# Fitting a nanobody to a DUF1439 protein

A methionine stands on a β-strand of the target, a DUF1439 domain-containing protein from Burkholderiales, and its long, flexible side chain touches two different loops of the starting binder, a 117-residue nanobody. Each structure and outcome described here is a computational prediction rather than an experimental measurement.

Target sequence: MRMWLAMVALGLLLGCSPEYNWRQMDVAGGMVQALFPDRPDVVRRTLKFAGQDVDFTMTAATVNGAVFAVGYAKLPEALVRDKAGRVRMGQTVVASFYQNLGIDVPDQLPAFGRPFDITGRPDGKKTMRLRAVTWVLPHALVEGIVTARADEFPESQANEFLQGLKAGDQ

Starting nanobody: QVQLQESGGGLVEAGGSLRLSCLGSGLSLFLKVMGWFRQAPGKEREFVASIDPFKNSTNYADSVKGRFTISRDNAKNTVYLQMSSLKPEDTAVYYCAGLTLLGAEVWGQGTQVTVSS

In silico complex, binder last:
Amino acid sequence: MRMWLAMVALGLLLGCSPEYNWRQMDVAGGMVQALFPDRPDVVRRTLKFAGQDVDFTMTAATVNGAVFAVGYAKLPEALVRDKAGRVRMGQTVVASFYQNLGIDVPDQLPAFGRPFDITGRPDGKKTMRLRAVTWVLPHALVEGIVTARADEFPESQANEFLQGLKAGDQ
Amino acid sequence: QVQLQESGGGLVEAGGSLRLSCLGSGLSLFLKVMGWFRQAPGKEREFVASIDPFKNSTNYADSVKGRFTISRDNAKNTVYLQMSSLKPEDTAVYYCAGLTLLGAEVWGQGTQVTVSS
Repeated sequence: MRMWLAMVALGLLLGCSPEYNWRQMDVAGGMVQALFPDRPDVVRRTLKFAGQDVDFTMTAATVNGAVFAVGYAKLPEALVRDKAGRVRMGQTVVASFYQNLGIDVPDQLPAFGRPFDITGRPDGKKTMRLRAVTWVLPHALVEGIVTARADEFPESQANEFLQGLKAGDQ
Repeated sequence: QVQLQESGGGLVEAGGSLRLSCLGSGLSLFLKVMGWFRQAPGKEREFVASIDPFKNSTNYADSVKGRFTISRDNAKNTVYLQMSSLKPEDTAVYYCAGLTLLGAEVWGQGTQVTVSS
């Protein structure tokens, strides 16, 4: 009888856990390998940066209110040849994370290639947490992003997602 | 800077149709959800319809179900609201809105829809 109650209690705890169906995906036309916690969906857009059209692809999955996303920007030739320009683009993207979370942009931005966290209240009410990493590559800008309510942030899954990102470059 | 711009509003007789458009621009444009809200004179802003551009799933207020259709064109970064069988109570300023992947809300300036009897 106690063994039966313990098995029921364990089943209830497992039933309350977020469901993660980890999948390795080729995203952005195969330019990025990513390990997603569920099947992602894709949105493509063309954005302007410094007078250039930049094709952005965002691939995202939502699990239990947390968004796991990979952003990929194929750089136009003018930015491929302009390292300072693509660094400024990467810095503009990182700065936008702070602005969208309602936080002042710091004088020293987080380094490219290293995960960083921001906590803010984009609507003045809910506290949101972002963990992100941005790579500025010769031909592309790549972003890994996890966002969730701060009190529900999936720490280990966010690390697994961001550490599992592999960008195809030389 | 993210911007949303509505168009397509105007005056229409009851039973008529209008199509609203919402064009997005700027660097933080990967919107998690996009939608339409409306505000009639002297009333609070109310939800009309939303679309998740990733899953292509839609949601509608009960007052517009079956009459309004929300859709999107991601290549043009545009969301549409097709309004049919319009009623005088649909008269309002219609706002396009979005929630970014980073949790920021973005709003357009609004477009007037007036339905005469």

Numbering runs sequentially along each chain and follows no antibody scheme. The methionine is target M58, contacted by binder F30 in CDR1 and L101 in CDR3, and also by F54 in CDR2. The site extends from the target's strands to a helix carrying F97, N100 and the target's own L101. Each variant is made from, and compared with, the best design so far, called the reference.

## 1. S28Y

S28Y, in CDR1, is predicted to strengthen binding. The serine has no consistent contact with the target. The tyrosine settles among target F56, M58, V93, F97 and I145, and it both touches and hydrogen-bonds to E143. Tyrosine seems well suited here because its ring can fill a hydrophobic pocket while its hydroxyl can pair with a carboxylate. Elsewhere, binder E105 loses a potentially repulsive approach to target D123. The variant becomes the reference.

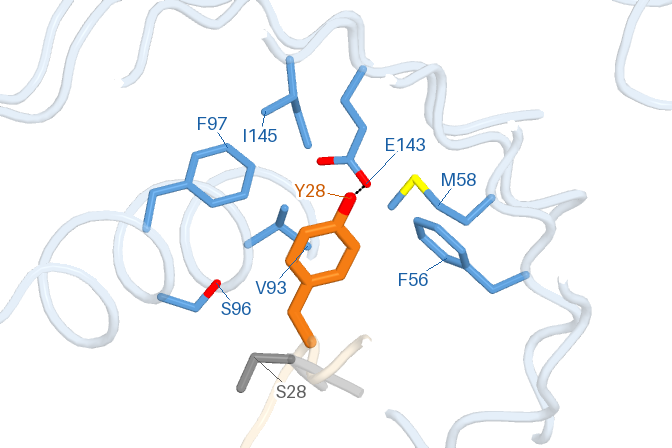
S28Y near target F56, M58, F97 and E143, with the old side chain gray, the new one orange and target residues blue. Only one of the repeated predictions is pictured each time, with dashes for its possible hydrogen bonds; some don't hold up in repeat predictions, and the text doesn't count them.

## 2. Y28S+K32L

The CDR1 pair Y28S+K32L is predicted to be damaging. In the reference, Y28 fills its pocket while K32 only grazes target T62 and V67. The variant cannot be placed reliably, so its contacts are unknown. Removing the tyrosine is the likely cause given variant 1, although this pair does not isolate either substitution. The reference stays.

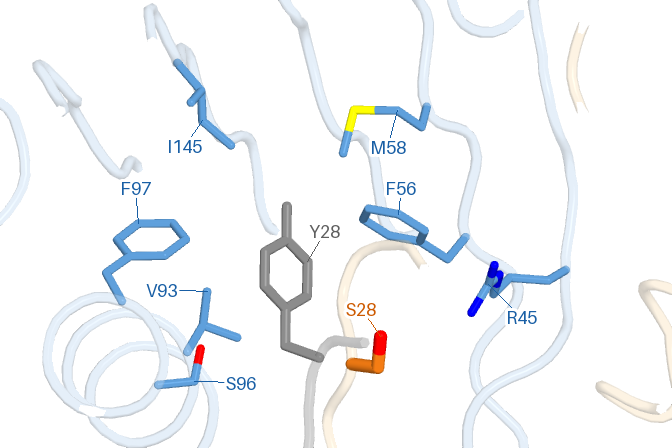
Y28S with target F56, M58, V93 and F97.

## 3. F54L

F54L, in CDR2, is predicted to weaken binding. The phenylalanine lies across target D41, V43, M58 and A60, and with leucine no dependable binding geometry emerges. Both side chains are hydrophobic, so the broad, flat ring probably covers this strand surface in a way that a smaller, branched group cannot. F54 is retained.

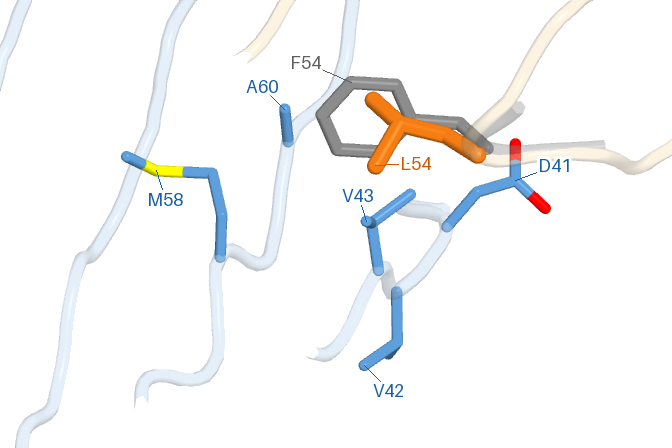
F54L, laid onto the earlier design's pose, beside target D41, V43, M58 and A60.

## 4. Y28K+F54M

Combining Y28K in CDR1 with F54M in CDR2 is predicted to be severely damaging. Both rings disappear, along with any trustworthy placement of the nanobody. Lysine could in principle pair with target E143, but it would bring a charge into a mostly nonpolar pocket, and methionine lacks the flat face of phenylalanine. Either or both may be responsible, and neither is kept.

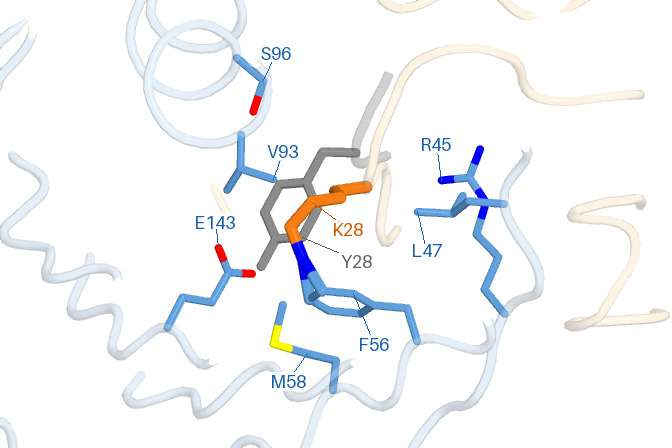
Y28K with target F56, M58, V93 and E143.

## 5. F30V

F30V, in CDR1, is predicted to be tolerated. The phenylalanine touches target R45, F56 and M58, whereas valine reaches only M58, and binder L27 picks up target V93. Not every aromatic residue at an interface is essential: this ring's additional contacts apparently contribute little, or are offset nearby. With no gain, the reference keeps F30.

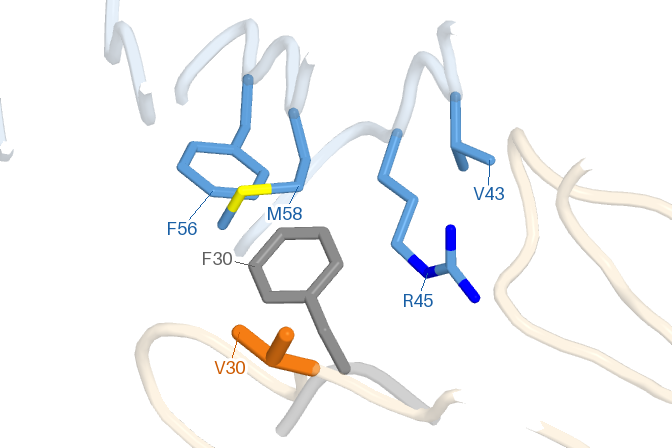
F30V beside target V43, R45, F56 and M58.

## 6. L101I

With L101I in the binder's CDR3, predicted binding is essentially unchanged. Both isomers rest against target M58 and form a backbone hydrogen bond to T147. That bond uses main-chain atoms, which may explain why it survives a change in side-chain branching. The substitution is not adopted here.

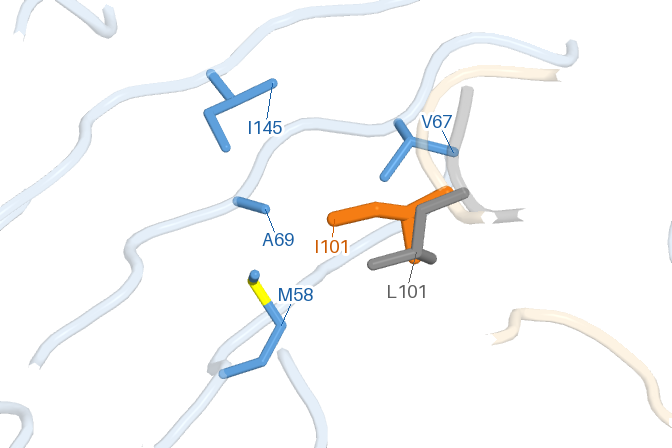
Binder L101I near target M58, V67, A69 and I145.

## 7. L102V

Shortening a CDR3 side chain with L102V is predicted to be tolerated. Leucine contacts target F97, N100 and L130. With valine the nanobody shifts, and the side chain meets target N100, L101 and P122 instead. A smaller hydrophobic group seems able to find substitute partners, though without benefit, so the reference stands.

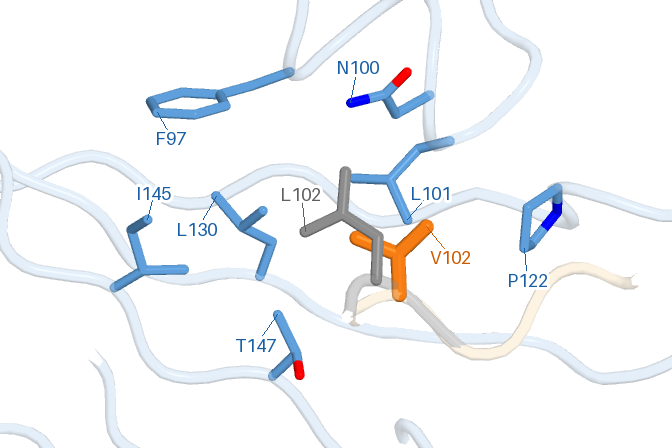
L102V among target F97, N100, L101, P122 and L130.

## 8. L102Y

L102Y, at the same CDR3 position, is predicted to be advantageous. Tyrosine preserves leucine's contacts with target F97, N100 and L130 and adds target L101. Binder E105 also gains a backbone hydrogen bond to target D123. The larger ring plausibly fills the space beside the helix more completely, and no hydrogen bond from its hydroxyl is evident. Y102 joins Y28 in the new reference.

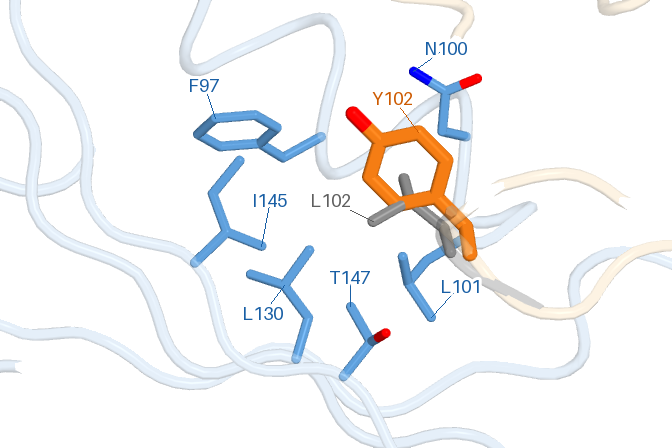
L102Y among target F97, N100, L101 and L130.

## 9. P53L+L101I

Together, P53L in CDR2 and L101I in CDR3 are predicted to strengthen binding. Position 53 only brushes target V43, before and after. Binder I101 keeps the M58 contact and the backbone bond to T147 but gives up target V67. Meanwhile, binder K32 gains target T62 and binder N74 loses V43.

These exchanges do not explain the improvement. L101I was neutral in an earlier reference, which hints that replacing proline helps the loop carrying F54, but P53L is never tested alone. Both substitutions are carried forward.

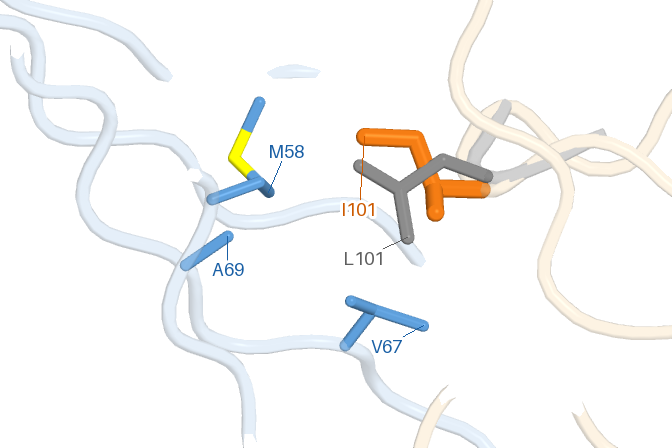
Binder L101I near target M58, V67 and A69.

## 10. Y102N

Y102N, in CDR3, is predicted to weaken binding sharply. Where tyrosine nestles against target F97, N100, L101 and L130, asparagine makes only glancing contacts. Binder F30 gains target F56, but I101 loses both M58 and its bond to T147, and G26 loses a backbone bond to target R45.

Since valine is tolerated in place of leucine, small size alone is an unlikely explanation. A polar amide probably suits this largely hydrophobic patch poorly and unsettles the loop. Y102 stays.

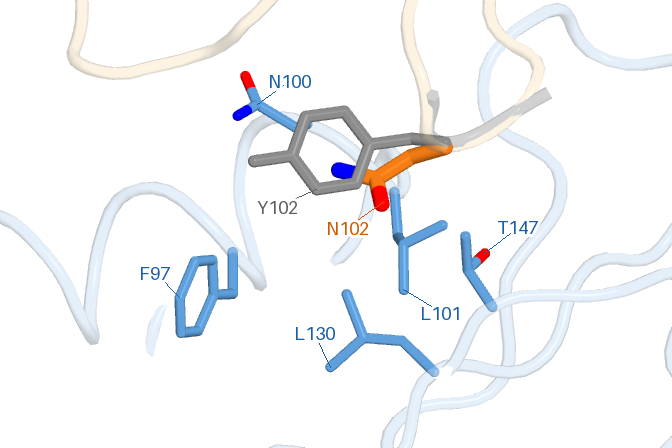
Y102N with target F97, N100, L101, L130 and T147.

## 11. L29V

L29V, in CDR1, is predicted to be neutral. Either residue hydrogen-bonds to target R45 through its backbone, so the side chain seems to matter little. Binder L27 loses target T92 at no apparent cost. The reference is unchanged.

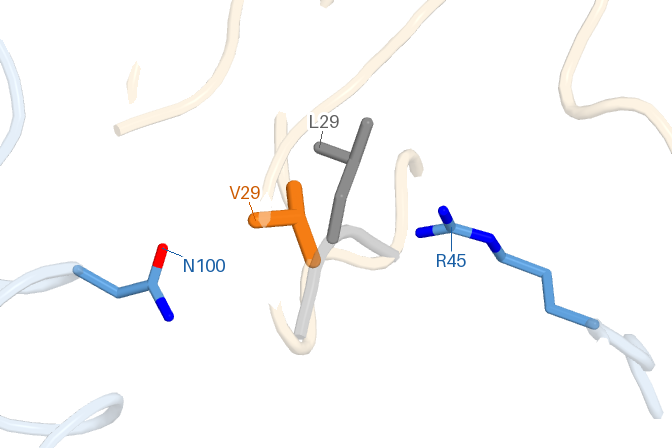
L29V near target R45 and N100.

## 12. L99I

The CDR3 substitution L99I is predicted to be tolerated. Neither side chain engages the target consistently, which fits the lack of effect. Binder E105 comes close to the similarly charged target D123 without an evident penalty. L99 remains.

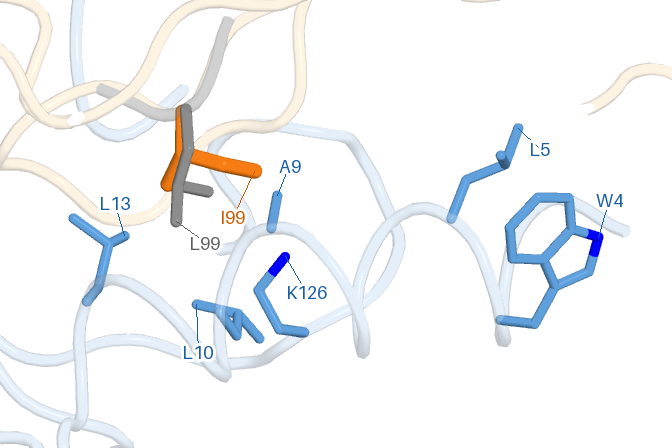
L99I with target W4, L5, A9, L10, L13 and K126.

## 13. K32L

On its own, K32L in CDR1 is predicted to be advantageous. Lysine touches target T62 and V67, while leucine touches only V67. Binder L27 and N74 gain target S96 and V43, respectively, while the G26 bond to R45 and the I101 contact with M58 disappear.

One reasonable inference is that leucine sits beside a valine without the cost of partly burying a charge. The result also supports blaming Y28S in variant 2, although the background differs. L32 enters the reference.

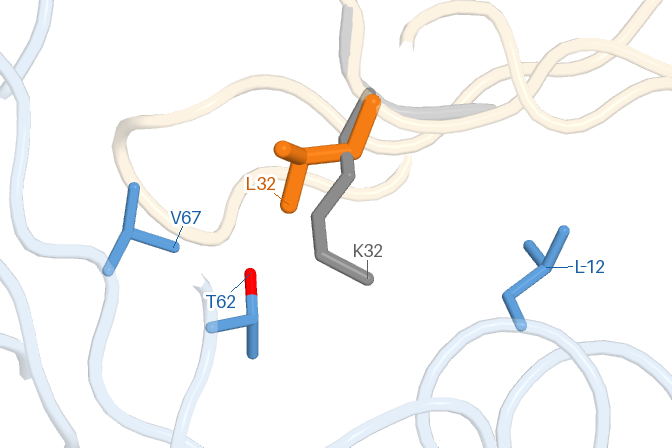
K32L near target L12, T62 and V67.

## 14. L29V

Repeated in the updated reference, L29V again leaves predicted binding about the same. The backbone bond to target R45 persists, and a new contact between binder E105 and target L5 brings no clear benefit. The reference keeps L29.

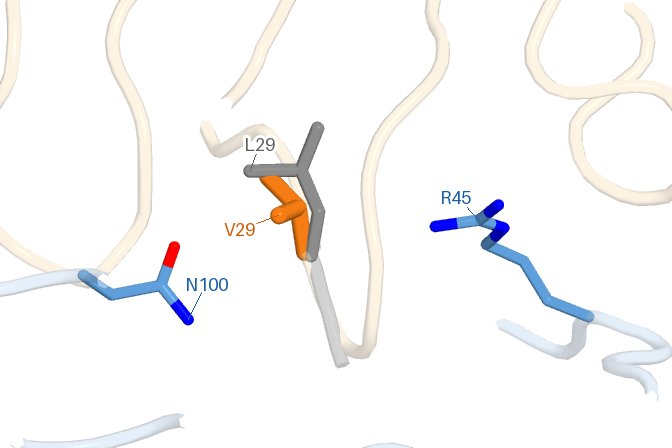
L29V with target R45 and N100.

## 15. L31F

L31F, in CDR1, is predicted to strengthen binding. Neither residue has a lasting contact with the target, although binder I101 regains target M58. The ring might support the binding loops from within the nanobody, but the contacts do not establish a cause. This variant becomes the reference.

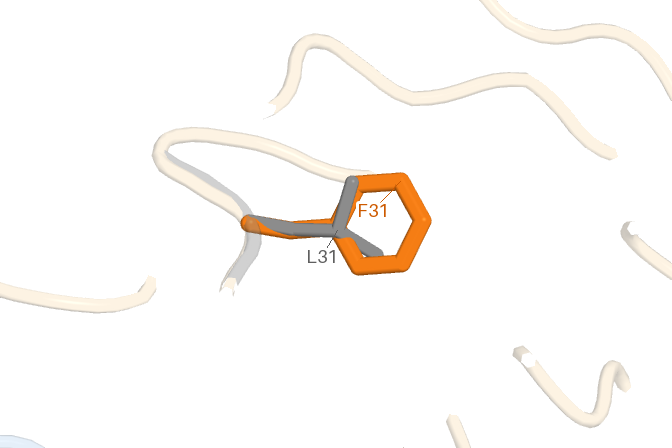
L31F, with no target residue close enough to be drawn.

## 16. F54L+E105S

Pairing F54L in CDR2 with E105S in CDR3 is predicted to be damaging. F54 spans target D41, V42, V43, M58 and A60, whereas leucine retains only A60. Serine preserves the backbone bond from position 105 to target D123. Binder N77 gains a hydrogen bond to target R45, but L29 loses its own, and N74 loses target V43.

The shrunken footprint and variant 3 both implicate F54L, while the separate effect of E105S is unknown. Neither is kept.

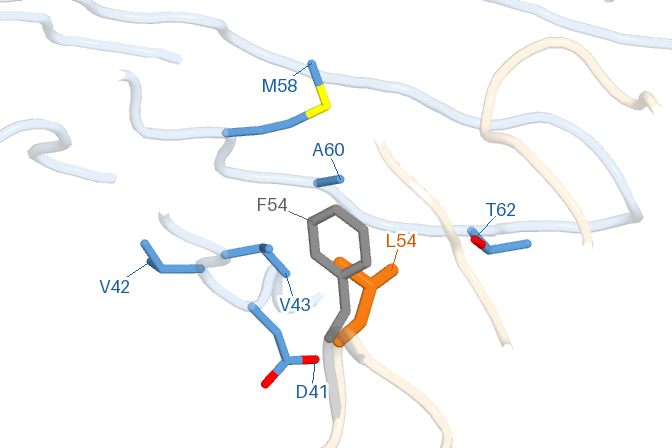
F54L beside target D41, V42, V43, M58, A60 and T62.

## The resulting design

The best design is variant 15, carrying S28Y+L31F+K32L+P53L+L101I+L102Y. It is predicted to be far more favorable than the starting nanobody, and its interface is modelled with confidence.

Final nanobody: QVQLQESGGGLVEAGGSLRLSCLGSGLYLFFLVMGWFRQAPGKEREFVASIDLFKNSTNYADSVKGRFTISRDNAKNTVYLQMSSLKPEDTAVYYCAGLTIYGAEVWGQGTQVTVSS

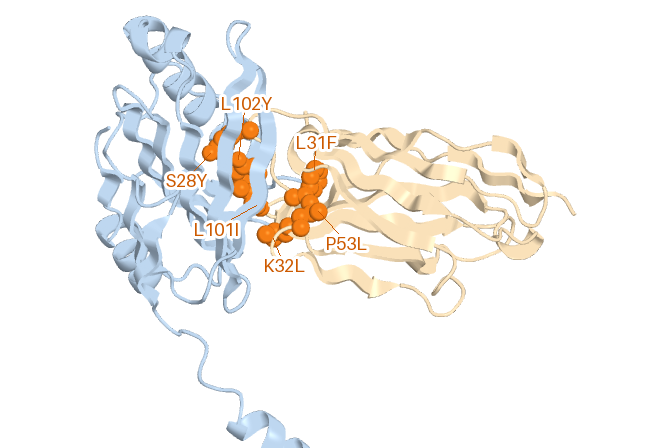
The final complex, with the target pale blue, the binder pale orange and side chains that differ from the start shown as orange spheres.

## What this target wants from a binder

The predictions favor three aromatic anchors. Binder position 28 suits tyrosine, which fills the pocket around target F56, M58, V93 and F97 and hydrogen-bonds to E143. Position 54 suits phenylalanine, spread across target V43, M58 and A60. Position 102 needs a largely hydrophobic side chain beside target F97 and L130, with tyrosine the best of those tried.

Around these anchors, the models prefer leucine to lysine at binder position 32, phenylalanine at 31, and L53 together with I101. Positions 29, 30 and 99 accept the hydrophobic alternatives tested. Backbone bonds to target R45, T147 and D123 complete the interface, along with an untested salt bridge from binder K55 to target D41.

The predictions argue against giving up the ring at binder position 28 or 54, and especially against placing a small polar residue such as asparagine at 102.